# Shaping a nanobody against Weissella Veg protein

The target is Veg, a small protein from the bacterium Weissella. The site considered here is mostly beta strand, with a few loop and helix residues, and mixes hydrophobic, polar and charged side chains.

Target sequence: MPLELNEIKQQLDDHLGQQITLVTHESRHRTIEHQAIVRETFPAVFVLDLEQTGHEFDRASFSYTDILTENIEITFS

Starting nanobody (VHH): QVQLVESGGGLVQAGGSLRLSCAASGITLSNYDTGWYRQAPGKERELVAGIVRDSDETYYADSVKGRFTISRDNAKNTVYLQMNSLKPEDTAVYYCAANDIYYGGRTYWGQGTQVTVSS

All structures here are predictions, and every binding outcome is computed from them rather than measured. Each design is compared with its parent, the best design so far. Numbering is sequential along each chain, and residues belong to the nanobody unless marked as the target's.

## The binding loops: CDR1, CDR2 and CDR3

What do Y102S and G104L do in CDR3?

Result: Predicted affinity decreases. The loop loses an aromatic ring and trades a flexible glycine for a hydrophobic side chain. Neither this design nor its parent docks reliably, so contacts cannot explain the loss.

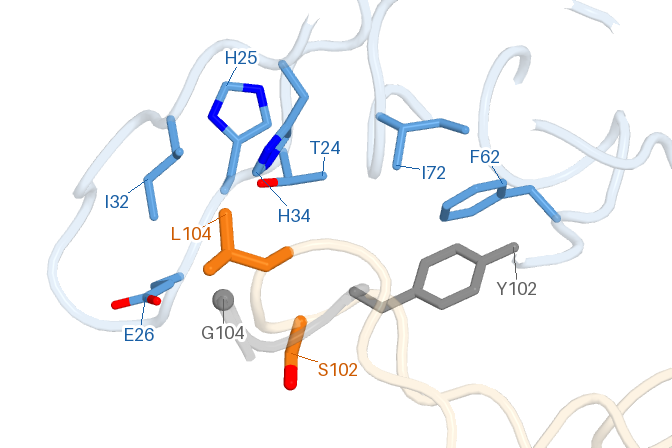
Y102S and G104L near target T24, H34 and F62, with old side chains gray, new ones orange and target residues blue. In every panel, a dashed line is a polar contact in that particular model; the discussion ignores those that don't recur across predictions.

How about R53N in CDR2 with Y102R in CDR3?

Result: The pair is predicted to diminish binding. A positive charge effectively moves between loops, and the nanobody's placement remains uncertain.

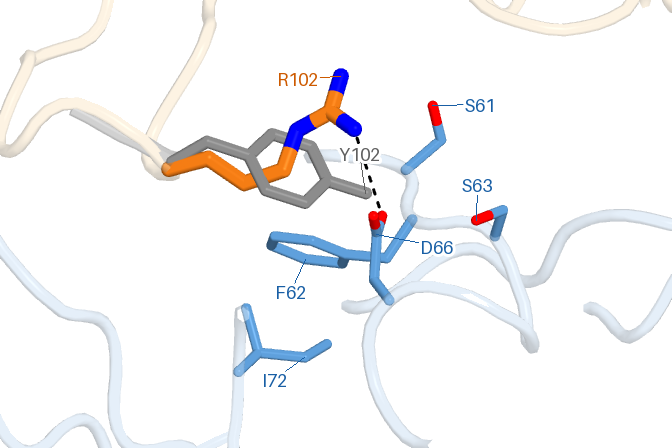
Y102R beside target S61, F62 and D66.

What happens with D54F and Y59M in CDR2?

Result: Computed binding is about unchanged, and the parent stays. An acid becomes an aromatic ring and a tyrosine becomes a flexible methionine, but no clear binding mode emerges.

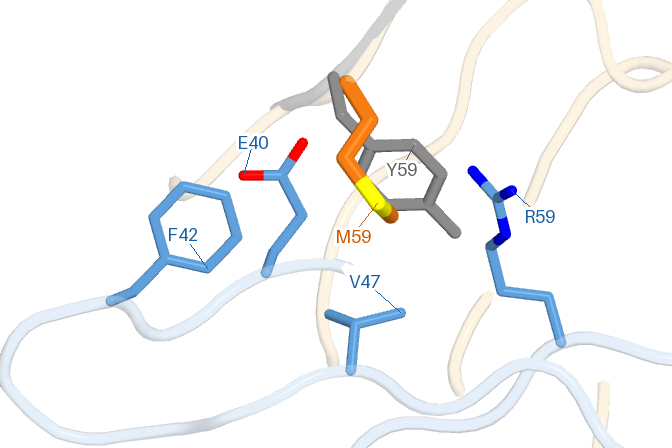
Y59M near target E40, F42 and V47, with the parent overlaid on the new pose.

What if all three loops change, through N31D, R53V and R106Q?

Result: This design is predicted to bind more weakly. Removing two arginines and adding an aspartate makes the loops more negative, though without a dependable complex the cause is unclear.

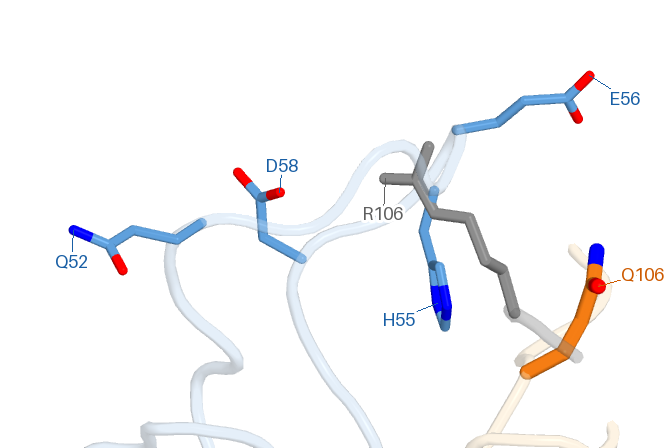
R106Q beside target Q52, E56 and D58.

How does Y59M fare alongside G105A in CDR3?

Result: Computed binding goes down. Alanine adds a methyl group and restricts the backbone, but the docking is too uncertain to implicate either mutation.

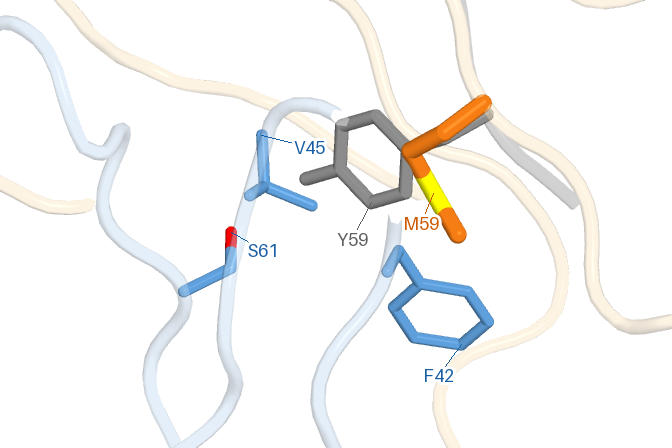
Y59M with target F42, V45 and S61.

What comes of combining D33F in CDR1 with Y59M and G104L?

Result: Predicted affinity increases greatly, and this design becomes the parent. The nanobody now has a well-defined position. F33 rests on target V45 and S61, M59 on target F42 and V45, and L104 among target L22, T24, H34, L50 and F62.

Together they plausibly bury hydrophobic surface that a charged aspartate and a bare glycine would cover poorly. Only D33F is new to these designs, but Y59M and G104L have not been paired before, so the credit belongs to the set.

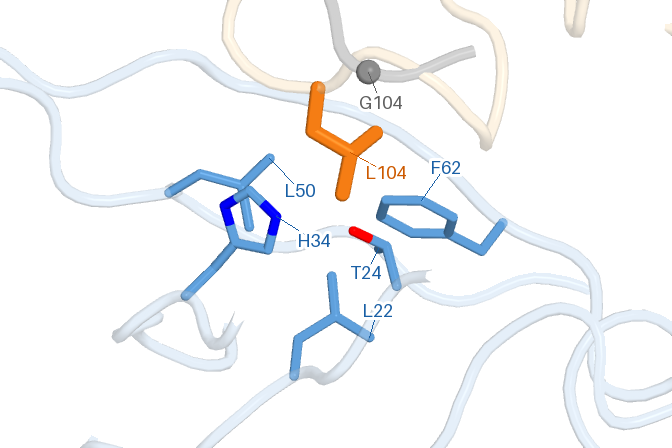
G104L among target L22, T24, H34, L50 and F62, with the parent overlaid on the new pose.

## Around target S61 and F62

What follows from F33R, L104Y and G105A?

Result: There is a large predicted loss, and the docking becomes unreliable. In the parent, F33 and L104 meet hydrophobic side chains, while G105 only grazes target L50, Q52 and D58. A charge beside target V45 or a larger ring at 104 may fit poorly.

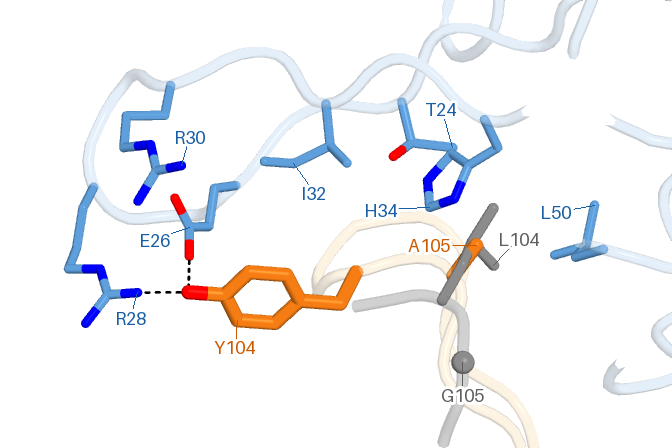
L104Y and G105A near target T24, H34 and L50.

How does CDR3 respond to N99G and I101L?

Result: Computed binding goes down sharply, leaving no trustworthy pose. The parent's N99 lies against target A60 and hydrogen-bonds to the backbone of target S61, while I101 contacts target F62, D66 and N71. Glycine cannot make that side-chain bond, and leucine branches differently from isoleucine. Either could matter.

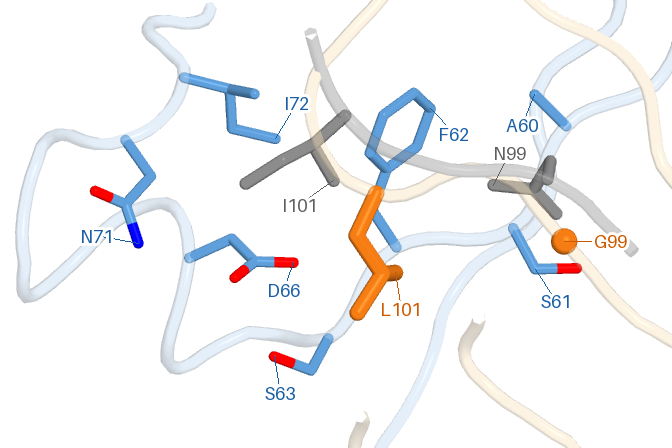
N99G and I101L with target A60, S61, F62 and N71.

What about G105A with R106K, further along the loop?

Result: These mutations are predicted to boost binding, and both carry forward. A105 packs against target F62, whereas glycine only skimmed the surface. R106's backbone hydrogen bond to target D58 disappears, and K106 finds no lasting partner.

Elsewhere, L104 stops packing on target H34 and T107 loses a hydrogen bond to target D58, while Y103's backbone gains hydrogen bonds to target T24, H25 and H34. The loop seems to resettle favorably. G105A also appears in two weaker designs, so any benefit from it may depend on context.

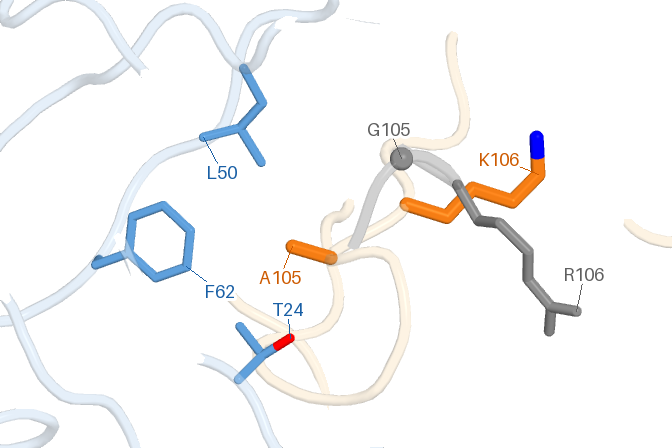
G105A and R106K near target T24, L50 and F62, with the parent overlaid on the new pose.

What is the effect of introducing hydroxyl groups with F33Y and I101S?

Result: Predicted affinity decreases steeply, and the complex is no longer well defined. Serine is probably too small and polar to replace I101 against target F62. Tyrosine keeps the ring at 33 but may push a polar group toward target V45.

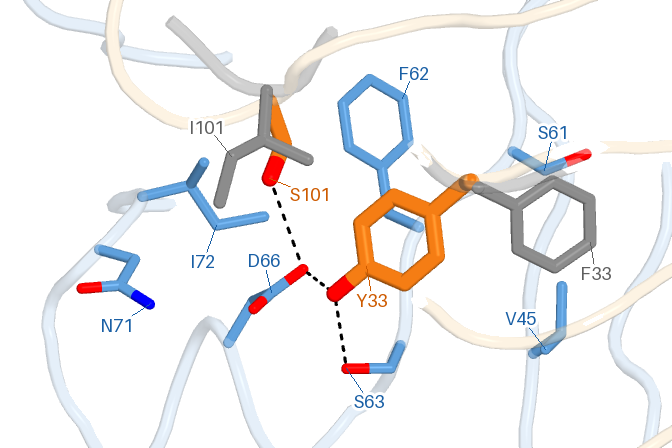
F33Y and I101S beside target V45, S61, F62 and D66.

## Target D66 and the strand around target H25

Where do F33L, R53K and Y102P lead?

Result: The design is predicted to bind far more weakly, with no reliable placement. It removes the ring lying on target V45 and S61, alters the side chain forming a salt bridge with target D66, and puts proline at a lightly contacting position. Lost packing or a constrained CDR3 backbone could be responsible.

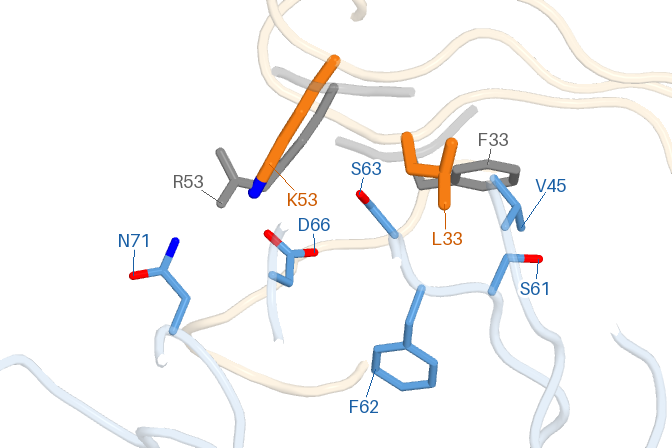
F33L and R53K with target V45, S61 and D66.

What if I101Y, Y102S and Y103S rewrite the middle of CDR3?

Result: A large predicted loss follows. Y101 keeps contact with target D66 and N71 but exchanges target F62 for target I72, and S102 remains peripheral. S103 still meets target E26, yet the backbone hydrogen bonds at this position vanish, and A105 leaves target F62. The loop appears to sit less snugly.

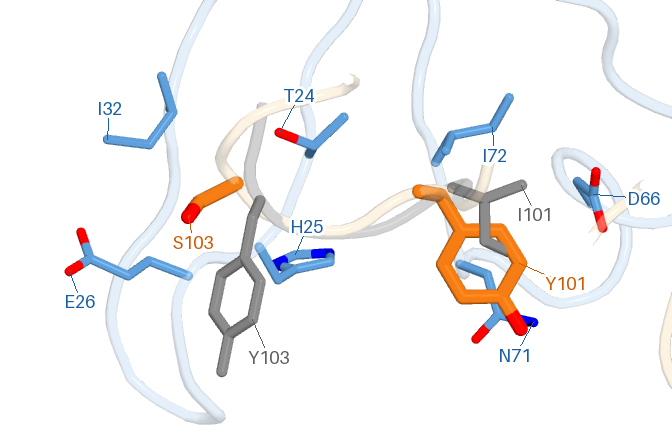
I101Y and Y103S near target H25, E26, D66 and I72.

How does CDR2 take to losing two charges through R53L and D54F?

Result: Computed binding goes up, making this the new parent. R53's salt bridge to target D66 is lost, and L53 has no persistent contact. F54 brushes target D66 and N71, where D54 had no stable partner.

These contacts do not readily explain the gain. Removing an acid near target D66 might help, although D54F with Y59M changes little in the poorly docked starting design.

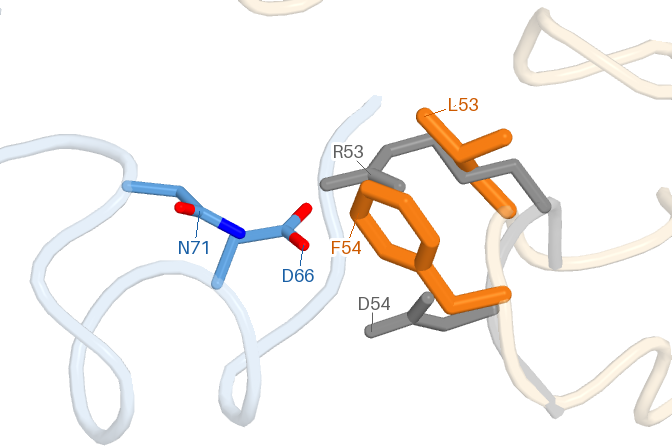
R53L and D54F beside target D66 and N71.

What happens when Y102L and Y103G remove neighboring rings?

Result: Predicted affinity holds about steady, so the parent is kept. L102 makes only glancing contact, as tyrosine did. G103 gives up packing on target E26 and I32, and A105 loses target F62, but the backbone hydrogen bonds to target T24, H25 and H34 survive. This suggests that the backbone at 103 matters more than the ring.

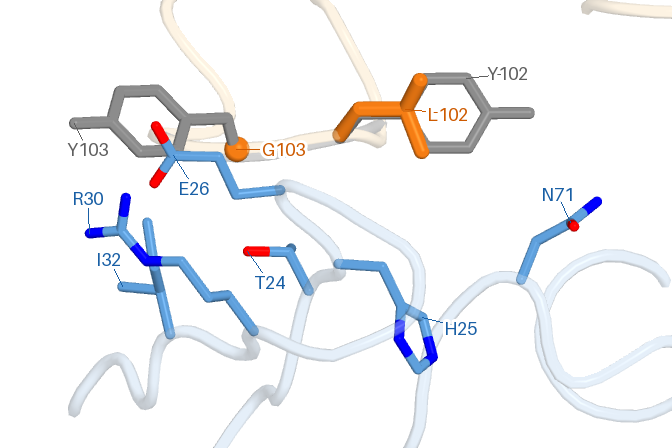
Y102L and Y103G with target T24, H25, E26 and I32.

And E57Q in CDR2 with Y103H?

Result: This pair is predicted to diminish binding greatly. Position 57 just reaches target A44 both before and after. H103, however, loses the backbone hydrogen bonds and only grazes target H25 and E26, while A105 comes off target F62. Since the previous design tolerates similar packing losses, the missing bonds are the likelier cause.

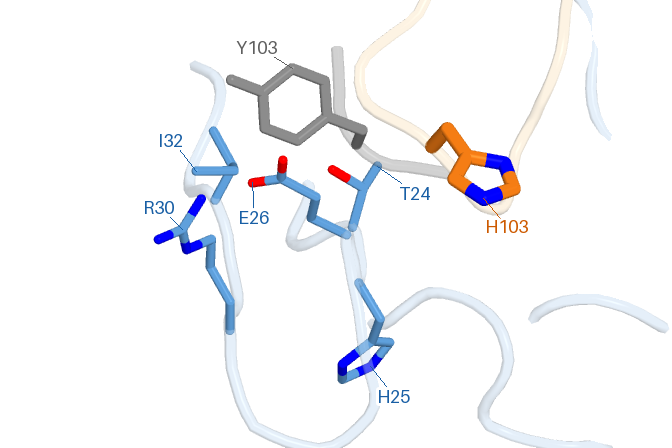
Y103H near target T24, H25, E26 and I32.

What do Y103R and L104T change?

Result: They bring a predicted loss. T104 packs against target T24 and F62, whereas the parent's L104 now makes only light contacts. R103 keeps none of tyrosine's hydrogen bonds or packing, which may outweigh that closer fit.

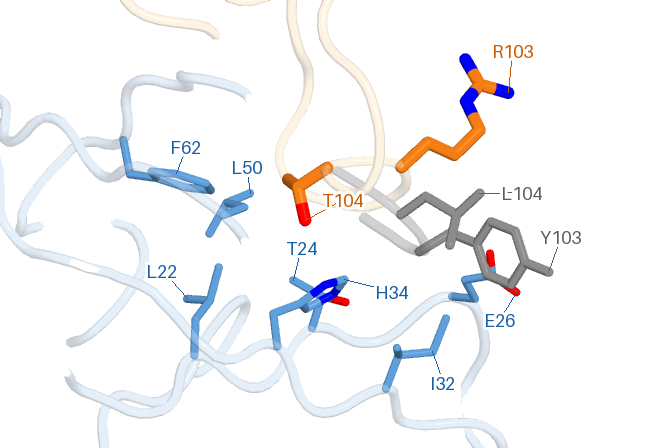
Y103R and L104T among target T24, E26, H34 and F62.

## The surface around target V45 and F62

How do the larger side chains of F33W and A105N fare?

Result: Computed binding goes down substantially, and the pose becomes uncertain. Tryptophan may be too bulky for F33's place on target V45 and S61, while asparagine puts a polar amide where a methyl group met target F62.

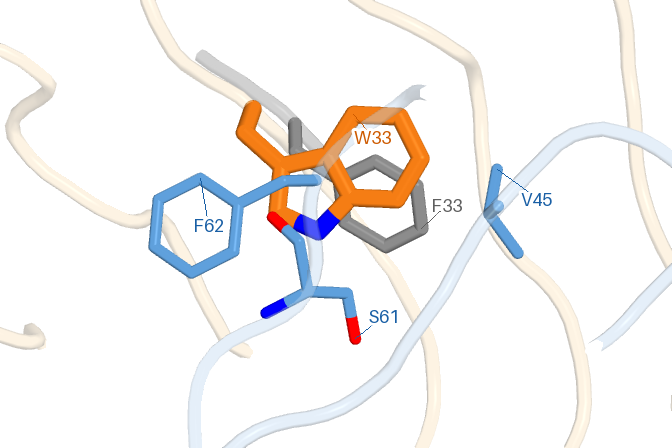
F33W with target V45, S61 and F62.

## The whole interface

The best design overall is the parent established by R53L and D54F, which also carries D33F, Y59M, G104L, G105A and R106K. It has a confidently modelled interface and is predicted to bind far more tightly than the start.

Final nanobody: QVQLVESGGGLVQAGGSLRLSCAASGITLSNYFTGWYRQAPGKERELVAGIVLFSDETMYADSVKGRFTISRDNAKNTVYLQMNSLKPEDTAVYYCAANDIYYLAKTYWGQGTQVTVSS

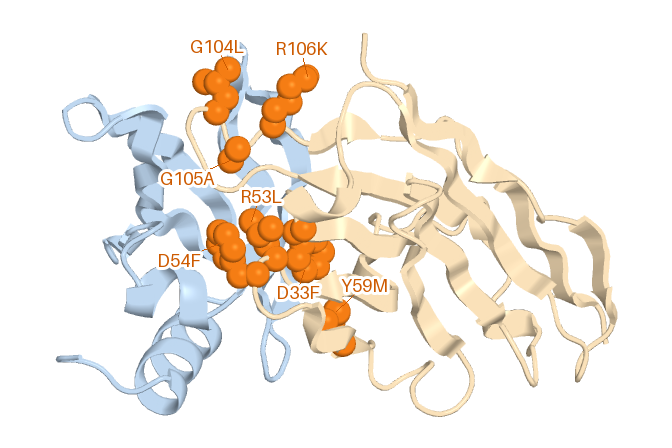
The final complex, with the target pale blue, the nanobody pale orange and side chains that differ from the start as orange spheres.

The predictions favor hydrophobic cover for target F42, V45 and F62: phenylalanine at 33, methionine at 59, isoleucine at 101 and a small alanine at 105, with leucine alongside at 104. They also prefer the uncharged pair L53 and F54 to the original charged residues.

Polar contacts complete the favored interface. N99 bonds to the backbone of target S61, and position 103 presents its own backbone to target T24, H25 and H34, as both tyrosine and glycine can. The unmutated framework also takes part: E44 forms a salt bridge with target R59, Y37 and W109 pack against that same arginine, and L47 covers target F42 and V47.

The predictions argue against arginine, tyrosine, leucine or tryptophan at 33, against replacing N99 or I101, and against serine, histidine or arginine at 103. Each of these comes with other mutations, so the warnings apply most firmly to the combinations tried.